# Fitting a minibinder to a helical surface of an IS66 transposase

How does a small protein cover a greasy surface while accommodating the polar groups around it? This site on an IS66 family transposase from Betaproteobacteria posed that problem, with helices rich in alanine, leucine and valine alongside tyrosines, charged residues and proline-containing loops. All structures and changes in binding described here were computed from predicted interfaces, not measured.

Target sequence: MVPLRRRSREFPAHLPREVVEHKPQGCDCPECGGRLRKLGEDASEMLDYVPGYFRVIRHVRPRLSCSRCAKVVQEAAPSRPIARGMAAAGLLAQVVVAKYADHTPLYRQAGIYRRAGIELDRATLASWVRESAALLQPLADAVGRYVREAQKIHTDDT

Starting 68-residue binder: GFFFDLIGLVESAKKSKNDIELSLDEDGTLRVKVGDEDVEVFNVPDENKDDVIKLFVYLLIYFKKKNQ

Structure prediction before any mutation:
Amino acid sequence: MVPLRRRSREFPAHLPREVVEHKPQGCDCPECGGRLRKLGEDASEMLDYVPGYFRVIRHVRPRLSCSRCAKVVQEAAPSRPIARGMAAAGLLAQVVVAKYADHTPLYRQAGIYRRAGIELDRATLASWVRESAALLQPLADAVGRYVREAQKIHTDDT
Amino acid sequence: GFFFDLIGLVESAKKSKNDIELSLDEDGTLRVKVGDEDVEVFNVPDENKDDVIKLFVYLLIYFKKKNQ
């Protein structure tokens, strides 16, 4: 069993990887118009879940340099549901649905994931639930306005 | 009650055969559609809008699979 406390290259190697490449949109240096060439790349990994298994999303960000002026160009890292967090949206959704729709408490979820080879302690799962709720709060607020507007139509004589 | 309320909305829409859809307009406005009604979603920083969409879409997908 591989510990999950280490960074991206430490997720178990047997998990399937989906590679997402983030390249700058043009072939030309934005400073001087010179040709861009690849210097290297930065990569980071996030843990995700699809029904029935874990997967790893490997975000790759090539670093390019201009052959004329040496300017370095690199696309920004993609946003994460939890800032600097390792969990992608599918895994967060799995934890929330299991807890609230399937009534599977987080300590039991931790055991299920451990048997699948992924160590996620209860405190981590709890923080993901709190952060997921925070991320979705504006959606819940919008839905609440919709419900109140519908009720006004039906209660005009009160 | 936050997630219970949200899950309750999904269940209600499913029973009434109304779809719940999120959309992001060209001007950056995030909307939730329930049946024929659109509601604007306020107070989401631009950088978080894609994450809100992704997370909610996965919630819908997983909820449907659990209830089939």

The binder met the target mainly through two helices and a strand. At each step, a script swapped one or two binder residues in the incumbent, the best design so far.

## Step 1: Phe3Trp and Phe56Arg

Phe3Trp with Phe56Arg gave a large predicted loss, and the starting design stayed. Phe3, in the binder's first helix, had touched target Val96, Tyr100, Ser132 and Ala133, while Phe56, in the second, lay against target Leu139. The variant could not be placed reliably. Extra bulk at position 3 or a charge beside that leucine may have been responsible.

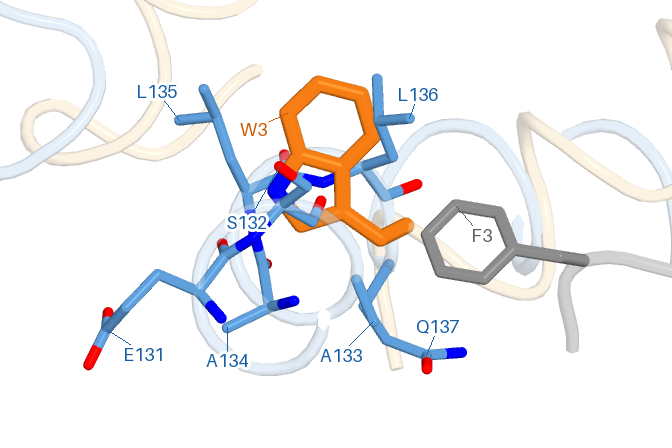
Phe3Trp is laid onto the earlier pose, with the old side chain gray, the new one orange and target residues, including Ser132, Ala133 and Leu136, blue. Each close-up shows one of several predicted models, with close polar atoms joined by dashes; the text follows the consensus of the predictions, so the two can differ.

## Step 2: Asp51His and Leu55Met

Asp51His and Leu55Met, both in the second helix, were predicted to improve binding and were carried forward. His51 kept the aspartate's hydrogen bond to target Ser79, added one to the backbone of Arg80 and reached Leu135. Met55 retained target Leu92, Ala93 and Leu136 while trading Ser132 for Ala89. Histidine plausibly suited the loop by combining a flat ring with hydrogen bonding, and flexible methionine may have fitted between the target helices, but their contributions were not separated.

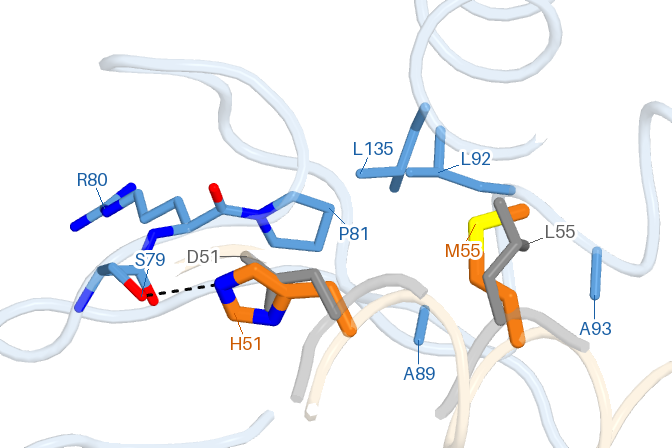
Leu55Met and Asp51His are shown with target Ser79, Arg80, Pro81, Ala89, Leu92, Ala93 and Leu135.

## Step 3: Phe2Tyr and Glu37Asp

The calculation favored Phe2Tyr with Glu37Asp, and both joined the incumbent. Near the binder's amino terminus, Tyr2 only grazed target Gln137, Ala140 and Asp141, much as phenylalanine had. On the third strand, Asp37 stayed against target Tyr146 and gained a hydrogen bond to it. The shorter side chain may have positioned its carboxylate better, although neither swap was tested alone.

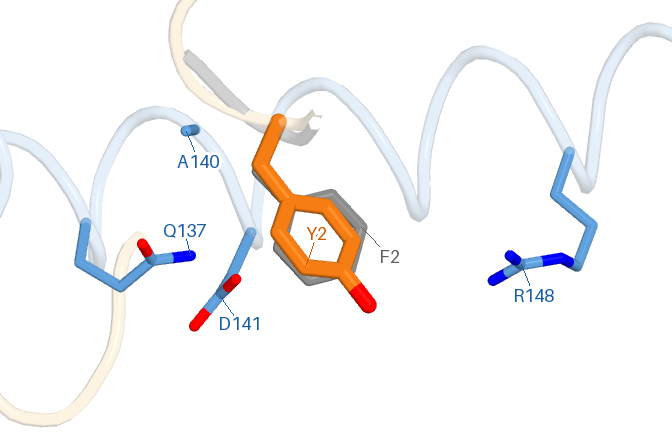
Phe2Tyr is shown with target Gln137, Ala140, Asp141 and Arg148.

## Step 4: Glu40Pro and Phe56Leu

Glu40Pro with Phe56Leu was predicted to impair binding severely and was discarded. The backbone of Glu40, on the third strand, had hydrogen-bonded to target Arg145, and Phe56 had covered target Leu139. No dependable arrangement emerged for the variant. Proline, which lacks an amide hydrogen, could have disturbed the strand, or the smaller leucine could have left a cavity.

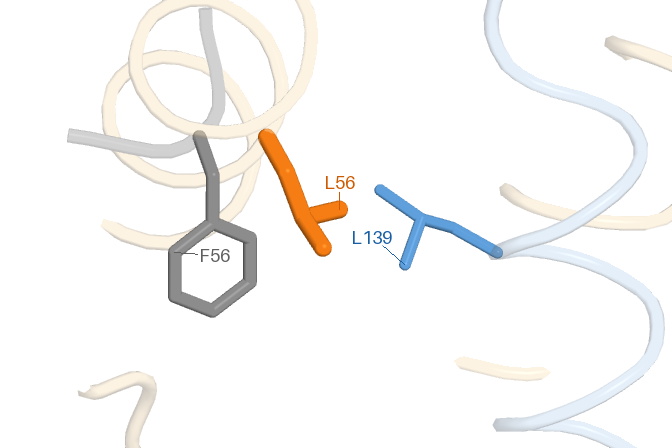
Phe56Leu is shown with target Leu139.

## Step 5: Phe4Tyr and Met55Ser

Predicted binding was greatly reduced by Phe4Tyr with Met55Ser, so the incumbent stood. Phe4 had rested on target Tyr100, and Met55 on target Ala89, Leu92, Ala93, Ser132 and Leu136. The variant's position was too uncertain to assign contacts. A small, polar serine would probably leave that largely nonpolar patch unfilled, though the new hydroxyl at position 4 may also have mattered.

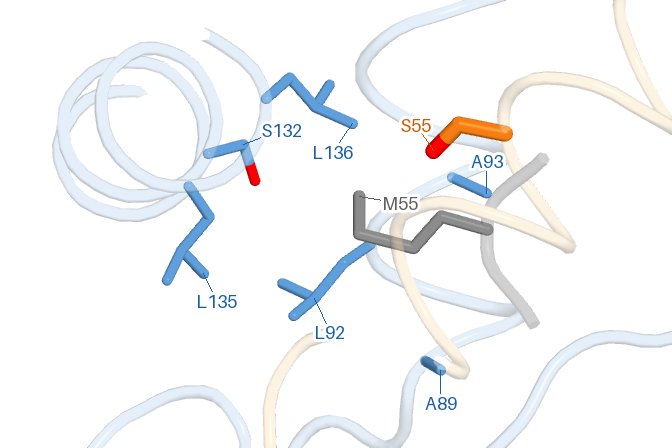
Met55Ser is shown with target Ala89, Leu92, Ala93, Ser132 and Leu136.

## Step 6: Phe3Leu and Phe42Met

Phe3Leu and Phe42Met left predicted binding about the same and were not kept. Leu3 held target Ala133 and Leu136 but lost Val96 and Tyr100. In a binder loop, Phe42 had leaned on target Arg145, whereas methionine merely brushed it and Pro138. Neither ring seemed essential when another hydrophobic side chain took its place.

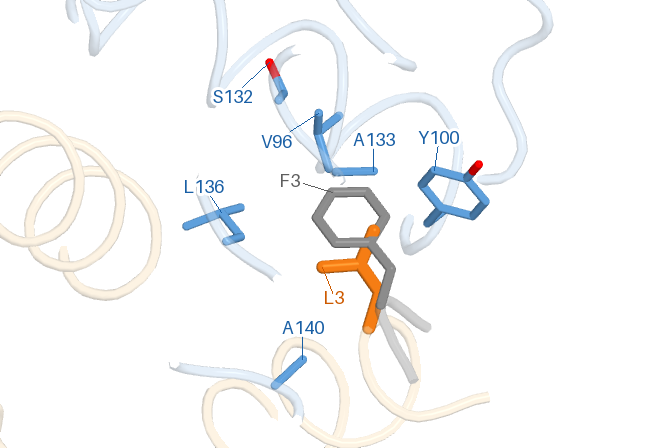
Phe3Leu is shown with target Val96, Tyr100, Ala133 and Leu136.

## Step 7: Leu9Phe

With Leu9Phe, the design was predicted to bind more tightly and became the incumbent. From the first helix, leucine had reached only target Val143, while phenylalanine also met Tyr146 and Val147. Because this swap came alone, the gain could be assigned to it. The broad ring probably covered nonpolar surface that leucine had left open.

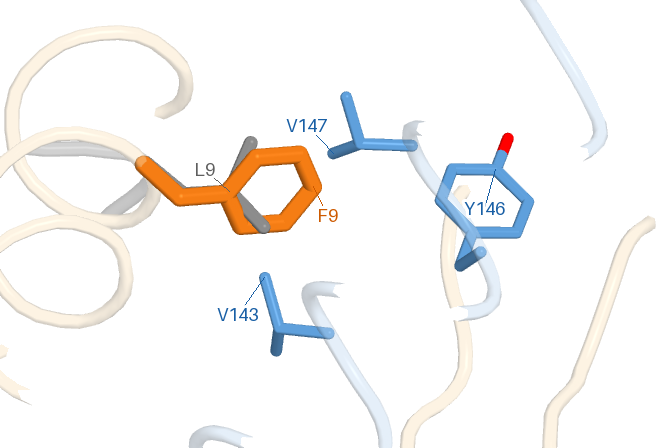
Leu9Phe is shown with target Val143, Tyr146 and Val147.

## Step 8: Val41Ile

Val41Ile made no appreciable difference to predicted binding, and valine stayed. Both side chains at this loop position touched target Pro138, Leu139 and Ala142, so the extra carbon found no new partner. Elsewhere, binder Tyr2 gained a hydrogen bond to target Arg148 while binder Gly1 lost one to target Gln137.

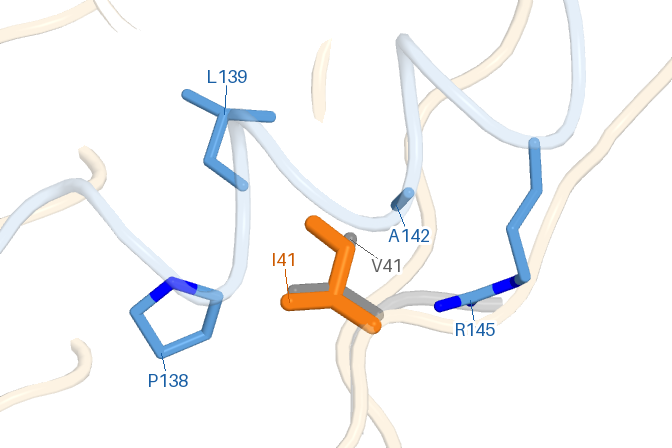
Val41Ile is shown with target Pro138, Leu139, Ala142 and Arg145.

## Step 9: Tyr2Leu and His51Ile

Tyr2Leu with His51Ile was strongly disfavored by the calculation and was dropped. Leu2 made fuller contact than tyrosine had, settling against target Ala133, Leu136, Gln137 and Ala140. Ile51 still lay on the target loop but could not make histidine's hydrogen bonds to the side chain and backbone of Ser79. Losing those bonds may have outweighed the added packing, although the paired swaps left the cause open.

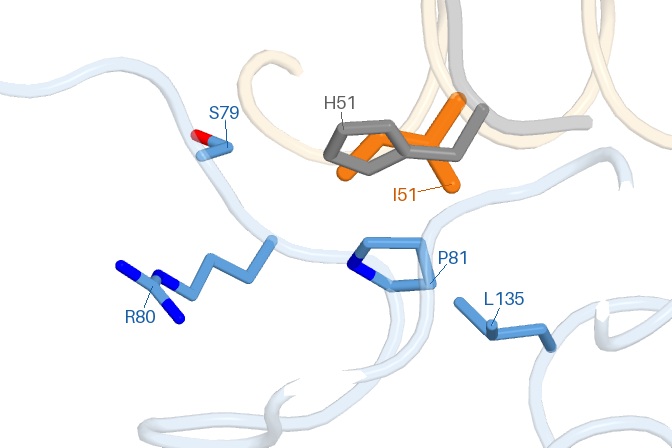
His51Ile is shown with target Ser79, Arg80, Pro81 and Leu135.

## Step 10: Phe9His

Phe9His brought a predicted loss, so phenylalanine remained. Histidine kept target Val143 and Val147 but no longer reached Tyr146, which leucine had also missed in the design Phe9 replaced. A ring alone was apparently insufficient: this patch seemed to prefer one that was both large and nonpolar.

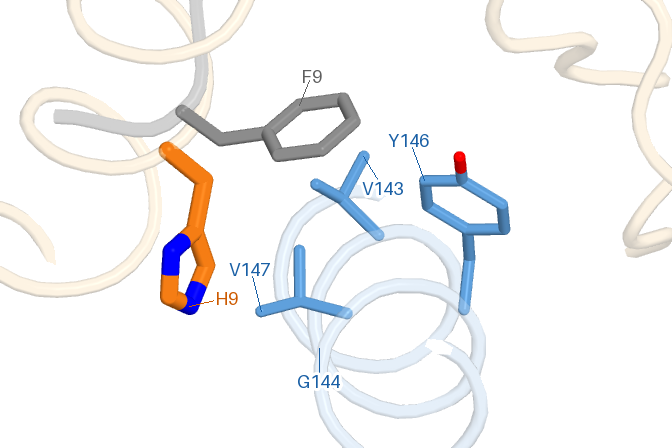
Phe9His is shown with target Val143, Gly144, Tyr146 and Val147.

## Step 11: Tyr58Met

The Tyr58Met variant was predicted to bind more weakly and was set aside. From the second helix, Tyr58 had spanned target Tyr49, Val50, Pro51, Gly90, Ala93 and Gln94, hydrogen-bonding to the glutamine. Methionine touched only Gly90. The tyrosine likely served as a bridge between the target's strand and helix, offering a flat face and a hydroxyl that methionine lacked.

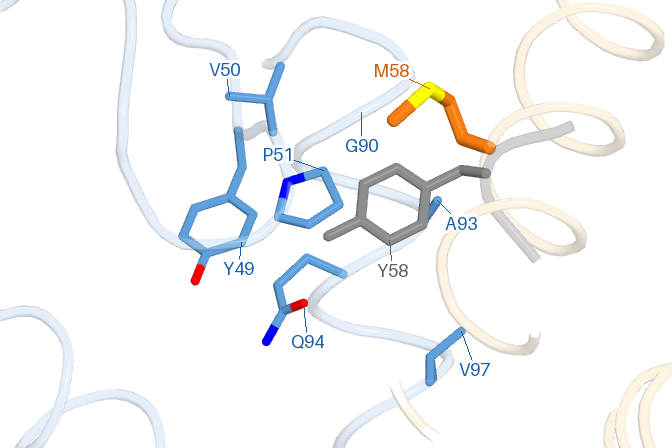
Tyr58Met is shown with target Tyr49, Val50, Pro51, Gly90, Ala93 and Gln94.

## Step 12: Val32Leu and Val44Phe

Predicted binding was essentially unchanged by Val32Leu with Val44Phe, and neither was retained. On the second strand, Val32 had skimmed target Leu139, whereas leucine rested on Val143. In the binder's loop, Phe44 met target Pro138 just as valine had. Larger side chains at these positions brought no evident net benefit.

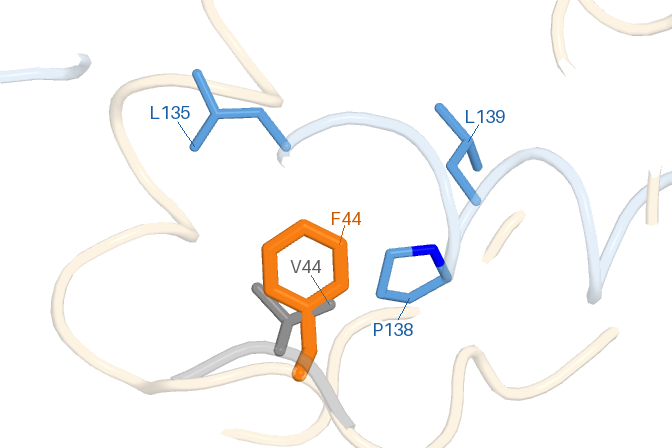
Val44Phe is shown with target Leu135, Pro138 and Leu139.

## Step 13: Gly1Ser and Val52Ile

Gly1Ser with Val52Ile was roughly neutral in the calculation, leaving the incumbent in place. Ser1 lost the backbone hydrogen bonds that glycine had made to target Gln137 and Asp141. In the second helix, Ile52 pressed against target Leu135, Leu136 and Leu139, which valine had scarcely reached. The effects may have cancelled, or both may have been small.

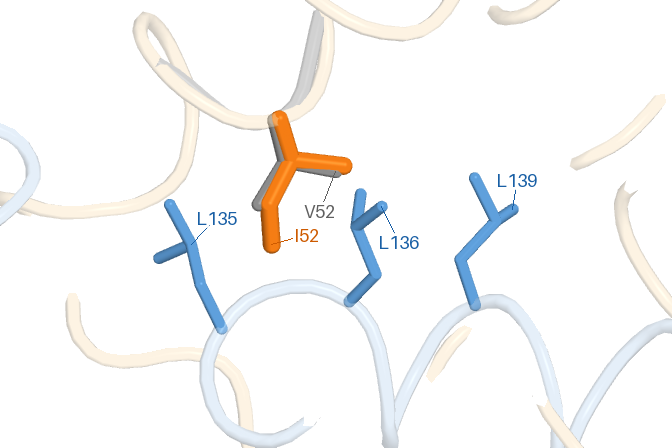
Val52Ile is shown with target Leu135, Leu136 and Leu139.

## Step 14: Ile61Met

Ile61Met produced neither a clear predicted gain nor a loss, and was not adopted. Methionine, late in the second helix, turned isoleucine's glancing contact with target Pro51 into a fuller one. Binder Tyr58 and Lys65 already touched that proline, perhaps leaving little more to bury.

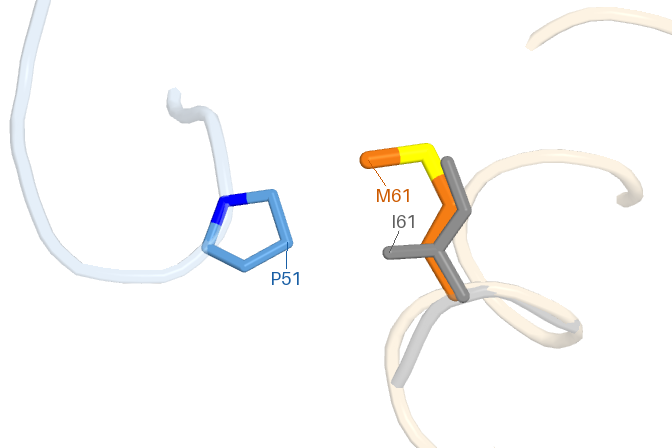
Ile61Met is shown with target Pro51.

## Step 15: Lys65Gln

After Lys65Gln, predicted binding held about level, and lysine stayed. Both residues lay against target Pro51 from near the end of the second helix. The contact presumably relied on the methylene groups they share, with little need for lysine's charge.

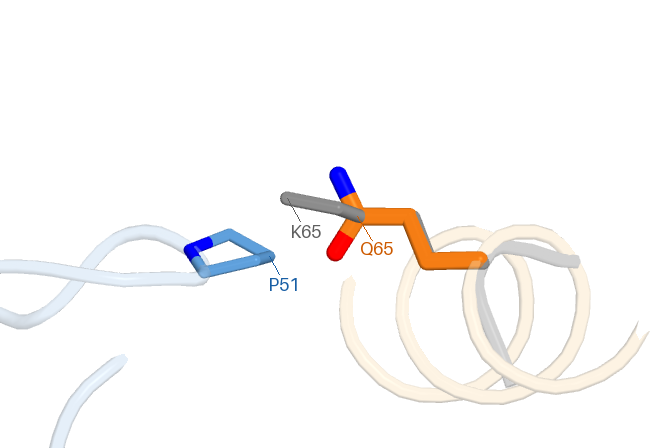
Lys65Gln is shown with target Pro51.

## Step 16: Met55Gln and Tyr58Ala

Met55Gln and Tyr58Ala together caused a large predicted loss and were rejected. Gln55 gained a hydrogen bond to the backbone of target Ala89 but lost methionine's contacts with Ala93 and Ser132. Ala58 touched only target Ala89, giving up the tyrosine's whole footprint and its bond to Gln94. Removing that ring had already been unfavorable alone, so the glutamine's share remained uncertain.

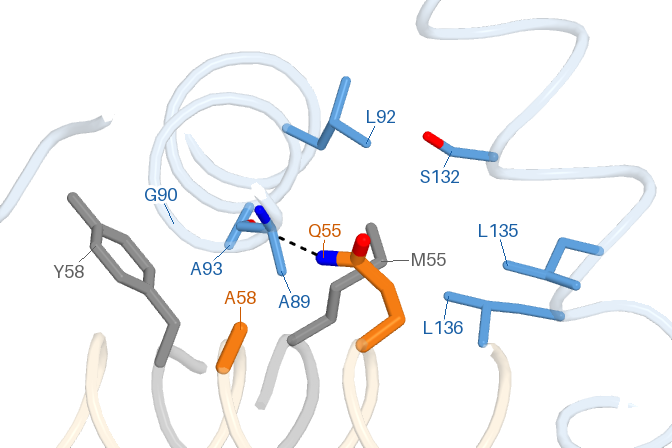
Met55Gln and Tyr58Ala are shown with target Ala89, Gly90, Leu92, Ala93, Ser132 and Leu136.

## The resulting design

The best design carried Phe2Tyr, Leu9Phe, Glu37Asp, Asp51His and Leu55Met. It was predicted to bind far more tightly than the start, with a confidently modelled interface.

Final sequence: GYFFDLIGFVESAKKSKNDIELSLDEDGTLRVKVGDDDVEVFNVPDENKDHVIKMFVYLLIYFKKKNQ

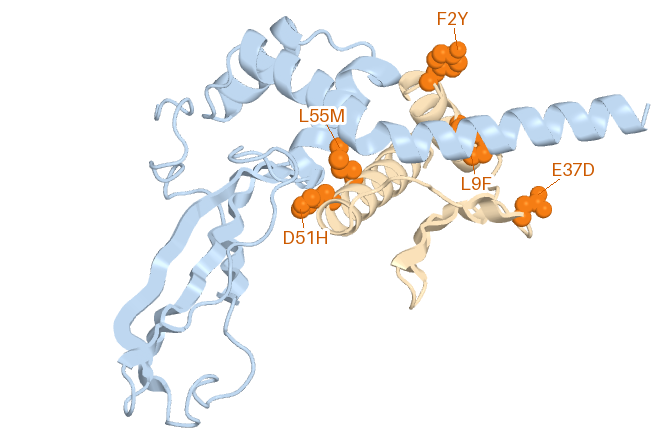
The whole final complex is shown with the target pale blue, the binder pale orange and side chains that differ from the start as orange spheres.

## What this target wants from a binder

The predictions favored broad hydrophobic coverage supported by well-placed hydrogen bonds. The clearest evidence concerned two binder rings: phenylalanine at position 9, against target Val143, Tyr146 and Val147, and tyrosine at 58, reaching from target Tyr49 to Gln94. Paired swaps suggested a long, flexible, nonpolar residue at 55, a hydrogen-bonding histidine at 51 beside target Ser79, and a short carboxylate at 37 beside target Tyr146. Binder Tyr62 and Lys66 made a hydrogen bond and a salt bridge, respectively, to target Asp102, but were never varied.

The calculation disfavored a smaller or more polar residue at 9 and removal of the ring at 58. Large predicted losses also accompanied pairs that put a polar residue at 55, isoleucine at 51 or proline at 40, or that replaced Phe56 over target Leu139. Enlarging binder residues 32, 41, 44 and 52 offered no net advantage in the variants tried, so added bulk was not favored in itself.